Target, a DUF6922 domain-containing protein from the Microgenomates group: MSNQTLPEYVTKYFWGDDLSQLSLENNESYIVQTILNIGDQQAVKWLLSAVDRSSIINRLPQLKLTPQSANFWNIYLS

Starting nanobody, numbered sequentially along its chain, as is the target: QVKLEESGGGLVQAGGSLRLSCAASGRTDDIYQAGWFRQTPGKERELVAAINFVDGRIHYADSVKGRFTISRDNAKSTVYLQMNSLKPEDTAVYYCAALLFGSSDDYWGPGTQVTVSS

Co-folded model of the target and the binder:
Amino acid sequence: MSNQTLPEYVTKYFWGDDLSQLSLENNESYIVQTILNIGDQQAVKWLLSAVDRSSIINRLPQLKLTPQSANFWNIYLS
Amino acid sequence: QVKLEESGGGLVQAGGSLRLSCAASGRTDDIYQAGWFRQTPGKERELVAAINFVDGRIHYADSVKGRFTISRDNAKSTVYLQMNSLKPEDTAVYYCAALLFGSSDDYWGPGTQVTVSS
């Protein structure tokens, strides 16, 4: 799936980022971390369609998440 | 629920400085990101500066880079905007805003007026 432009319902969480430079190619961990922490259901659905589950699962230990969020996402994505 | 309240606005001559404060109360431990926005009549709110509480990322609008500094007090959920070398075009209502863990909604203070006279 092409990921040239992040949808507005995702970019609303990225205050001050240069949206022309914000991409999954260059910022995957940052985008994943943000959506897993503060994204609504629509943003999460987009994330799961745009990024492989295994990539997200493998990143979880490196992301800054609350322990409860990390546990939830480990279970939900497995 | 978080309540945000700005202070420190006022009238200042061009070239002067002001320091805005944003005091947060309520569920302040849940703040993920905070920022300062400004709005002039008839225009949309524009971001001035933002700070991510989790990873420390800071962003500035190009129009304020080198003149404004956003910071936070780690012991308190208080966010500051130091505004130096103020220009008449910086005249606006300045709003503090926050995004919280587990919330799809943003939270806003009532705003504080900054007026820069030539």
């Amino acid at each position: 799936m092409s990921n040239q432009t992040l949808p507005e319902y995702v970019t609303k969480y990225f205050w001050g980022d240069d949206l022309s430079q914000l991409s999954l190619e260059n910022n995957e961990s940052y985008i994943v971390q943000t959506i897993l922490n503060i994204g609504d259901q629509q943003a999460v659905k987009w994330l799961l369609s745009a990024v492989d589950r295994s990539s997200i699962i493998n990143r979880l230990p490196q992301l800054k998440l609350t322990p409860q969020s990390a546990n939830f996402w480990n279970i939900y994505l497995s | 629920q978080v309540k945000l309240e700005e202070s420190g606005g006022g009238l200042v001559q061009a070239g002067g400085s002001l320091r805005l404060s944003c005091a947060a109360s309520g569920r302040t431990d849940d703040i993920y990101q905070a920022g300062w926005f400004r709005q002039t009549p008839g225009k949309e709110r524009e971001l001035v500066a933002a700070i991510n509480f989790v990873d420390g990322r800071i962003h500035y609008a190009d129009s304020v880079k080198g003149r404004f500094t956003i910071s936070r007090d780690n012991a308190k959920s208080t966010v500051y905007l130091q505004m130096n070398s103020l220009k008449p075009e910086d005249t606006a209502v300045y709003y503090c805003a926050a995004l919280l863990f587990g919330s799809s909604d943003d939270y806003w203070g009532p705003g504080t007026q900054v007026t820069v006279s030539s």

All structures and effects here are model predictions, and none has been tested in an experiment.

Round 1. In the starting nanobody, Ala97 in CDR3 rests against target Trp15, which Gly35 in CDR1 only grazes. What does changing glycine 35 to serine and alanine 97 to glycine do to binding?

Prediction: It weakens binding greatly, and no reliable complex emerges. Serine may crowd the space around target Trp15, or glycine may remove support for its ring. The starting design remains the template, the best design so far, on which each round builds.

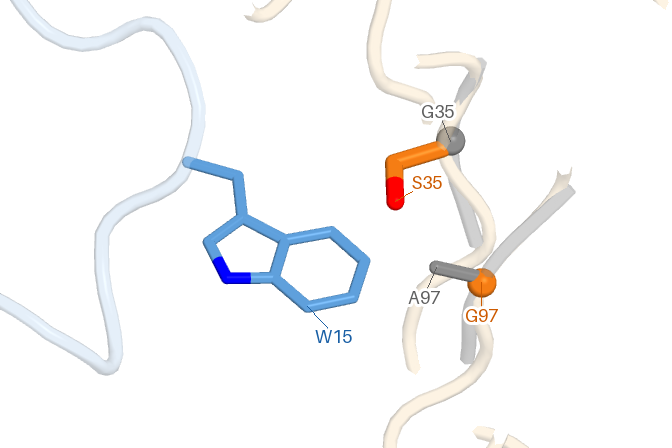
Alanine 97 to glycine and glycine 35 to serine near target Trp15, overlaid on the template's pose, with old side chains gray, new ones orange and target residues blue. Here and below, any dashes link polar atoms that lie close in one sampled model; the description keeps to bonds found in a majority of the models.

Round 2. Binder Val54 in CDR2 lies against target Lys64 and hydrogen-bonds to it through the backbone. Is binding increased, decreased or unchanged by valine 54 to leucine?

Prediction: Decreased. Leucine touches target Gln33 and Lys64, but the hydrogen bond disappears. Binder Tyr32 and Leu47 also lose contact with target Asn37 and Trp15, respectively, and binder His59 loses its hydrogen bond to the backbone of target Gly16. The longer side chain probably shifts how the nanobody sits, and valine stays.

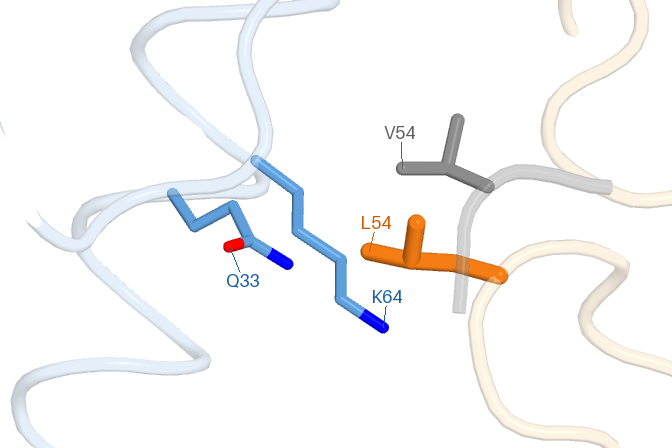
Valine 54 to leucine, with target Gln33 and Lys64.

Round 3. In CDR3, Ala98 brushes target Trp15, while Leu99 sits among target Tyr13, Trp15 and Ile38. Alanine 98 to lysine with leucine 99 to phenylalanine: gain, loss or wash?

Prediction: Gain, and both substitutions enter the template. Binder Phe99 keeps the same partners, and Lys98 stays at the margin. An aromatic ring plausibly fills this hydrophobic patch better than leucine, although the round does not separate the two changes.

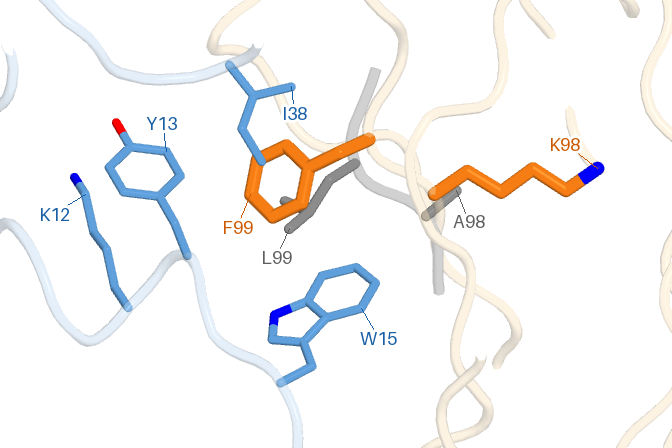
Leucine 99 to phenylalanine and alanine 98 to lysine, with target Lys12, Tyr13, Trp15 and Ile38.

Round 4. Binder Tyr32 in CDR1 hydrogen-bonds to target Thr34 and lies along the helix at Thr34, Asn37 and Ile38. Gly102 in CDR3 shares a backbone-to-backbone hydrogen bond with target Asn37. What do tyrosine 32 to histidine and glycine 102 to leucine do to binding?

Prediction: They weaken it severely, leaving no dependable binding arrangement, and both are dropped. Histidine may be too short to reach target Thr34, while leucine may disfavor a loop shape that glycine allows.

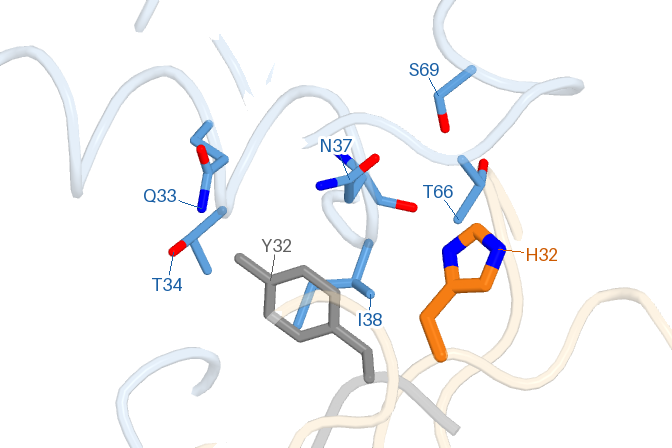
Tyrosine 32 to histidine, with target residues including Thr34, Asn37 and Ile38.

Round 5. Binder Gln33 in CDR1 hydrogen-bonds to the backbone of target Tyr13 and, like binder Ala97, contacts target Trp15. How would you classify binding after glutamine 33 to methionine and alanine 97 to tryptophan: increased, decreased or unchanged?

Prediction: Greatly decreased. The nanobody cannot be placed with confidence, and the template stands. Methionine cannot replace glutamine's hydrogen bond, and a bulky ring at position 97 may take the space that target Trp15 needs. Either could be responsible.

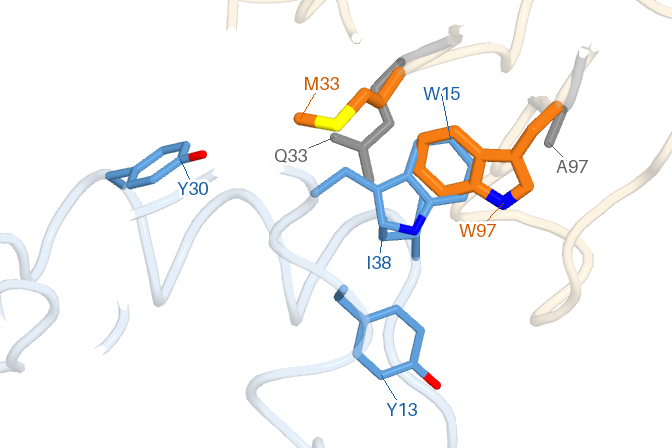
Glutamine 33 to methionine and alanine 97 to tryptophan, overlaid on the template's pose, with target Tyr13, Trp15, Tyr30 and Ile38.

Round 6. Arg57 in CDR2 forms a salt bridge with target Asp17 and leans on target Tyr30. In CDR3, Phe101 contacts target Asn37 and Thr66, and Ser103 skims target Asn37 and Ile38. Arginine 57 to valine, phenylalanine 101 to leucine and serine 103 to glutamate: gain, loss or wash?

Prediction: A large loss, so none is kept. Binder Leu101 and Glu103 retain their predecessors' partners, but Val57 makes no lasting contact. Losing arginine's reach and charge is a likely contributor.

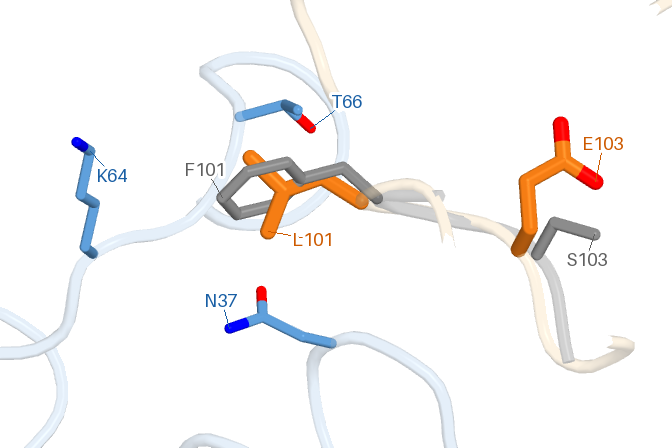
Phenylalanine 101 to leucine and serine 103 to glutamate, with target Asn37, Lys64 and Thr66.

Round 7. Binder Gln33 and Phe99 both engage target Tyr13 and Trp15, with Phe99 also reaching target Ile38. Asp55 in CDR2 has no consistent partner. What do glutamine 33 to aspartate, aspartate 55 to serine and phenylalanine 99 to valine do to binding?

Prediction: They weaken it sharply, with no credible complex, and the template is unchanged. Shortening binder residues 33 and 99 may leave target Trp15 poorly enclosed, though the individual effects are unknown.

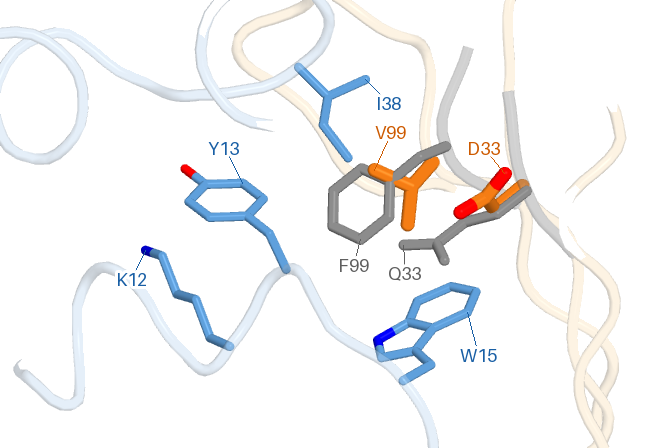
Phenylalanine 99 to valine and glutamine 33 to aspartate, overlaid on the template's pose, with target Lys12, Tyr13, Trp15 and Ile38.

Round 8. Binder Ser103 makes only glancing contact with target Asn37 and Ile38. Is binding increased, decreased or unchanged by serine 103 to aspartate?

Prediction: Increased, and Asp103 joins the template. It is just as peripheral as serine, so the contacts do not explain the improvement.

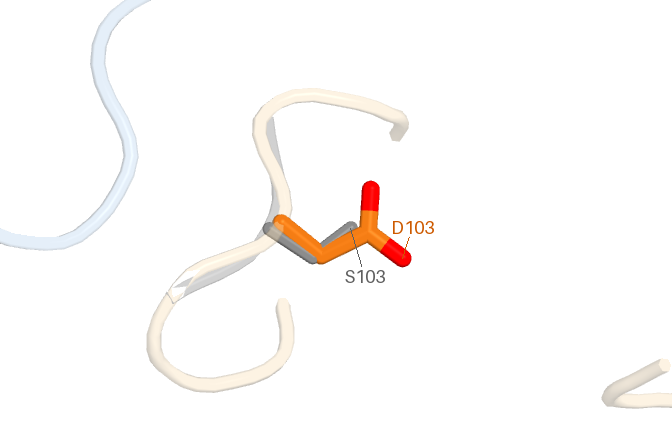
Serine 103 to aspartate, with no target residue near enough to be drawn.

Round 9. Binder Asp55 now lightly touches target Tyr30. A quick check on aspartate 55 to glycine: gain, loss or wash?

Prediction: A large loss, and aspartate stays. Glycine has no stable contact with the target, binder Arg57 loses a hydrogen bond to target Tyr30, and binder Phe101 parts from target Thr66. Glycine's flexibility may loosen CDR2 and disturb contacts farther away.

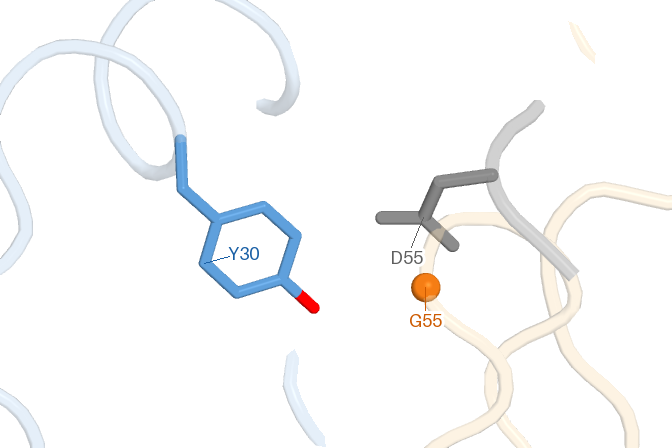
Aspartate 55 to glycine, with target Tyr30.

Round 10. Binder Tyr32 hydrogen-bonds to target Thr34 and covers target Asn37 and Ile38. Binder Asp55 grazes target Tyr30, and Ser104 in CDR3 meets target Asp40. What do tyrosine 32 to histidine, aspartate 55 to threonine and serine 104 to leucine do to binding?

Prediction: They weaken it greatly and are discarded. Histidine keeps target Asn37 and Ile38 but loses Thr34, threonine settles against target Tyr30, and leucine still meets target Asp40. Binder Gln33, Asn52 and the Val54 backbone gain hydrogen bonds to the target's Trp15 backbone, Tyr30 and Lys64, respectively, while binder Arg57 loses its bond to Tyr30. Those gains may be outweighed by losing target Thr34, or by placing a nonpolar leucine beside a charged aspartate.

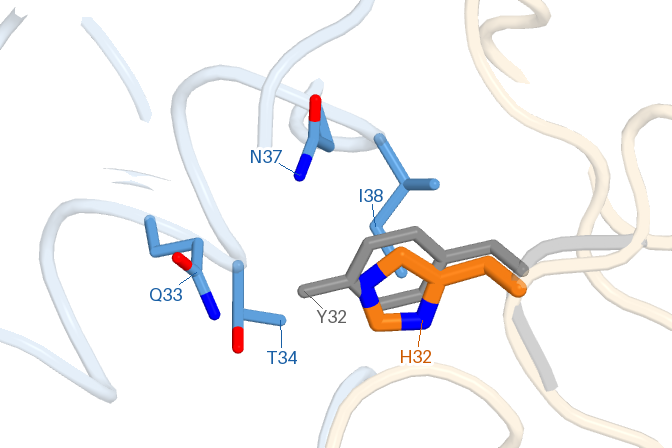
Tyrosine 32 to histidine, with target Gln33, Thr34, Asn37 and Ile38.

Round 11. Binder Gln33 hydrogen-bonds to the backbone of target Tyr13 and rests on target Trp15, which Lys98 and Asp106 in CDR3 scarcely reach. Is binding increased, decreased or unchanged by glutamine 33 to glutamate, lysine 98 to alanine and aspartate 106 to glutamate?

Prediction: Increased, and all three are carried forward. Binder Glu33 stays against target Trp15 and now hydrogen-bonds to the backbone of target Trp15 and Gly16. Binder Glu106 also presses on Trp15, while Ala98 remains marginal. Elsewhere, binder Asp55 gains packing with target Tyr30 and a hydrogen bond to target Gln33. Binder His59 trades its bond to target Gly16 for contact with target Asp18, and binder Arg57 loses its bond to target Tyr30. A carboxylate suits backbone NH groups, and glutamate reaches farther than aspartate, so both glutamates may help, but no substitution is isolated.

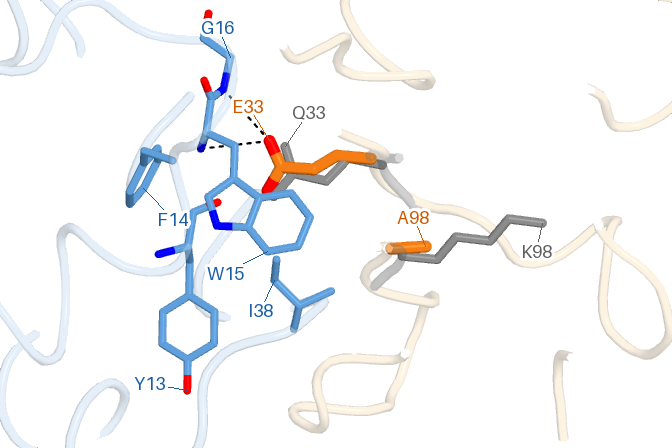
Glutamine 33 to glutamate and lysine 98 to alanine, with target Tyr13, Phe14, Trp15, Gly16 and Ile38.

Round 12. Binder Val54 holds target Lys64 through packing and a backbone hydrogen bond. Ile58 in CDR2 brushes target Gly16, and binder Asp103 skims target Asn37 and Ile38. Valine 54 to arginine, isoleucine 58 to serine and aspartate 103 to threonine: gain, loss or wash?

Prediction: A large loss, and the template holds. Arginine touches target Lys64 without the hydrogen bond, while serine and threonine remain peripheral. A long, positive side chain beside lysine is probably unfavorable, and giving up binder Asp103 or Ile58 may add to the cost.

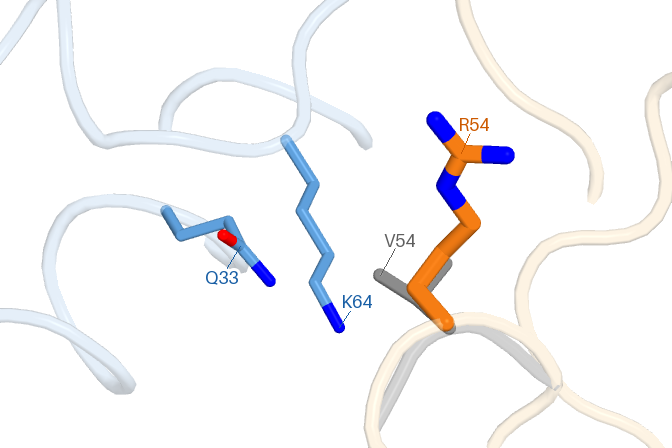
Valine 54 to arginine, with target Gln33 and Lys64.

Round 13. Binder Arg57 pairs its charge with target Asp17 and lies against target Tyr30. What does arginine 57 to isoleucine do to binding?

Prediction: It weakens binding, so arginine stays. Isoleucine finds no steady partner, and binder Asp55 loses its contacts with target Tyr30 and Gln33. Binder His59 regains its bond to the backbone of target Gly16 but leaves target Asp18. As with valine earlier, a short nonpolar side chain seems unable to replace arginine's length and charge.

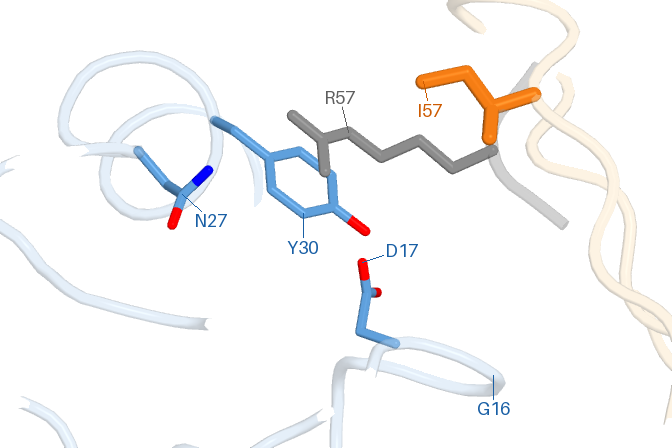
Arginine 57 to isoleucine, with target Gly16, Asp17, Asn27 and Tyr30.

Round 14. Binder Phe101 rests against target Asn37 and Thr66. How would you classify binding after phenylalanine 101 to tyrosine: increased, decreased or unchanged?

Prediction: Essentially unchanged. Tyrosine meets the same residues, suggesting that its hydroxyl is tolerated but adds little. The template keeps phenylalanine.

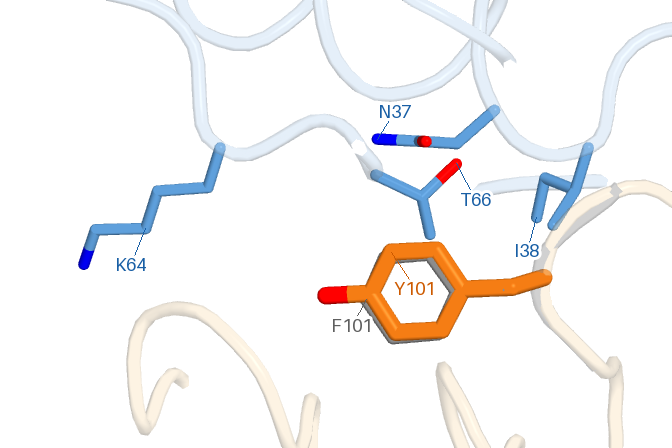
Phenylalanine 101 to tyrosine, with target Asn37, Ile38, Lys64 and Thr66.

Round 15. Binder Asp55 now contacts target Tyr30, hydrogen-bonds to target Gln33 and forms a salt bridge with target Lys64. Aspartate 55 to valine: gain, loss or wash?

Prediction: Wash, and aspartate is retained. Valine keeps only the packing against target Tyr30. The polar contacts may be worth little once competition from water is counted. Given the glycine result, having a side chain here seems to matter more than its charge.

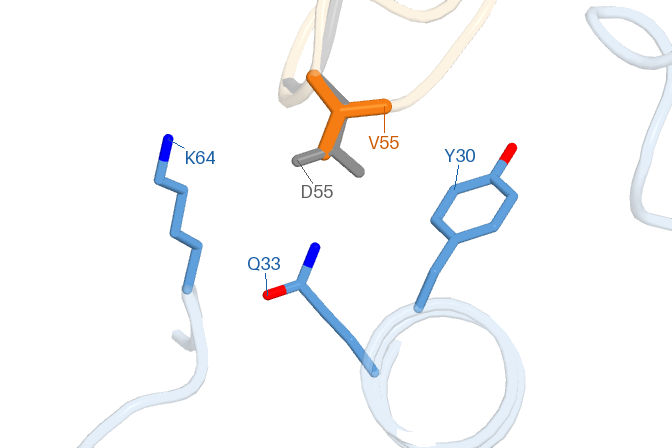
Aspartate 55 to valine, with target Tyr30, Gln33 and Lys64.

Round 16. Binder Phe99 nestles among target Tyr13, Trp15 and Ile38. What does phenylalanine 99 to glycine do to binding?

Prediction: It weakens binding drastically, and no trustworthy pose remains. Removing the ring probably leaves a cavity in the hydrophobic center and makes CDR3 more flexible. Phenylalanine stays.

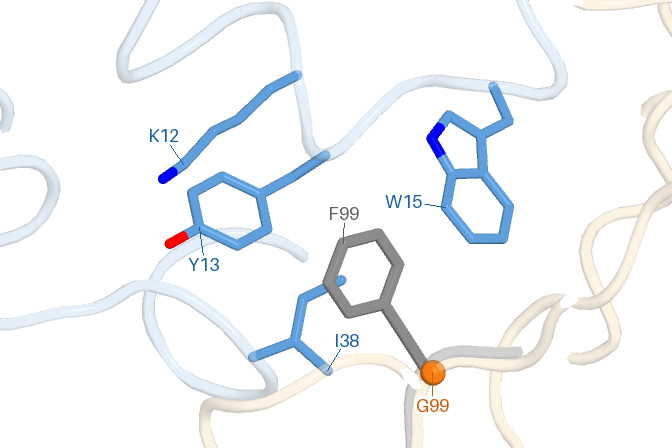
Phenylalanine 99 to glycine, overlaid on the template's pose, with target Lys12, Tyr13, Trp15 and Ile38.

The best design is the template from round 11, which is predicted to bind far better than the start. It carries glutamine 33 to glutamate, leucine 99 to phenylalanine, serine 103 to aspartate and aspartate 106 to glutamate, with position 98 back at alanine.

Final sequence: QVKLEESGGGLVQAGGSLRLSCAASGRTDDIYEAGWFRQTPGKERELVAAINFVDGRIHYADSVKGRFTISRDNAKSTVYLQMNSLKPEDTAVYYCAAFLFGDSDEYWGPGTQVTVSS

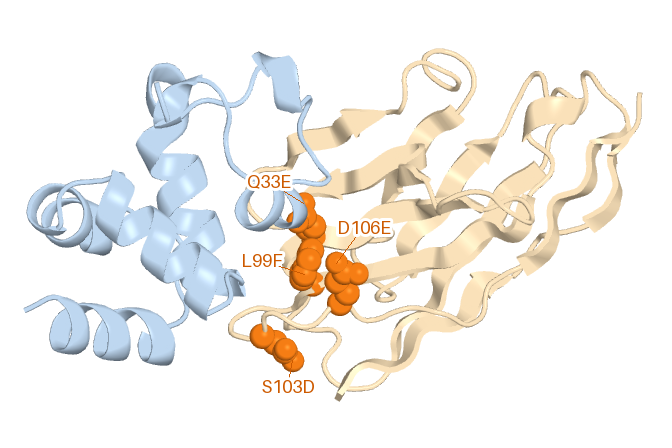
The whole final complex, with the target pale blue, the binder pale orange and side chains that differ from the start as orange spheres.

The predictions favor a binder that closely surrounds target Trp15. That means a large hydrophobic residue at binder position 99, with phenylalanine in the best designs, and probably a small alanine at 97. Binder Phe37, Leu47 and Ala50 also line this site, though they are never varied. Glutamates at 33 and 106, favored as part of a combined change, reach the target's loop backbone and Trp15, respectively.

Around that center, the predictions favor binder Tyr32 against target Thr34, a compact Val54 beside target Lys64, and a long, positive Arg57 for target Asp17. In CDR3, they support keeping Gly102 for its backbone bond to target Asn37, either phenylalanine or tyrosine at 101, and aspartate at 103. Binder position 55 accepts aspartate or valine.

Single substitutions argue against glycine at 55 or 99, leucine at 54 and isoleucine at 57. Histidine at 32 and either glycine or tryptophan at 97 also look worth avoiding, though that evidence comes only from combined changes.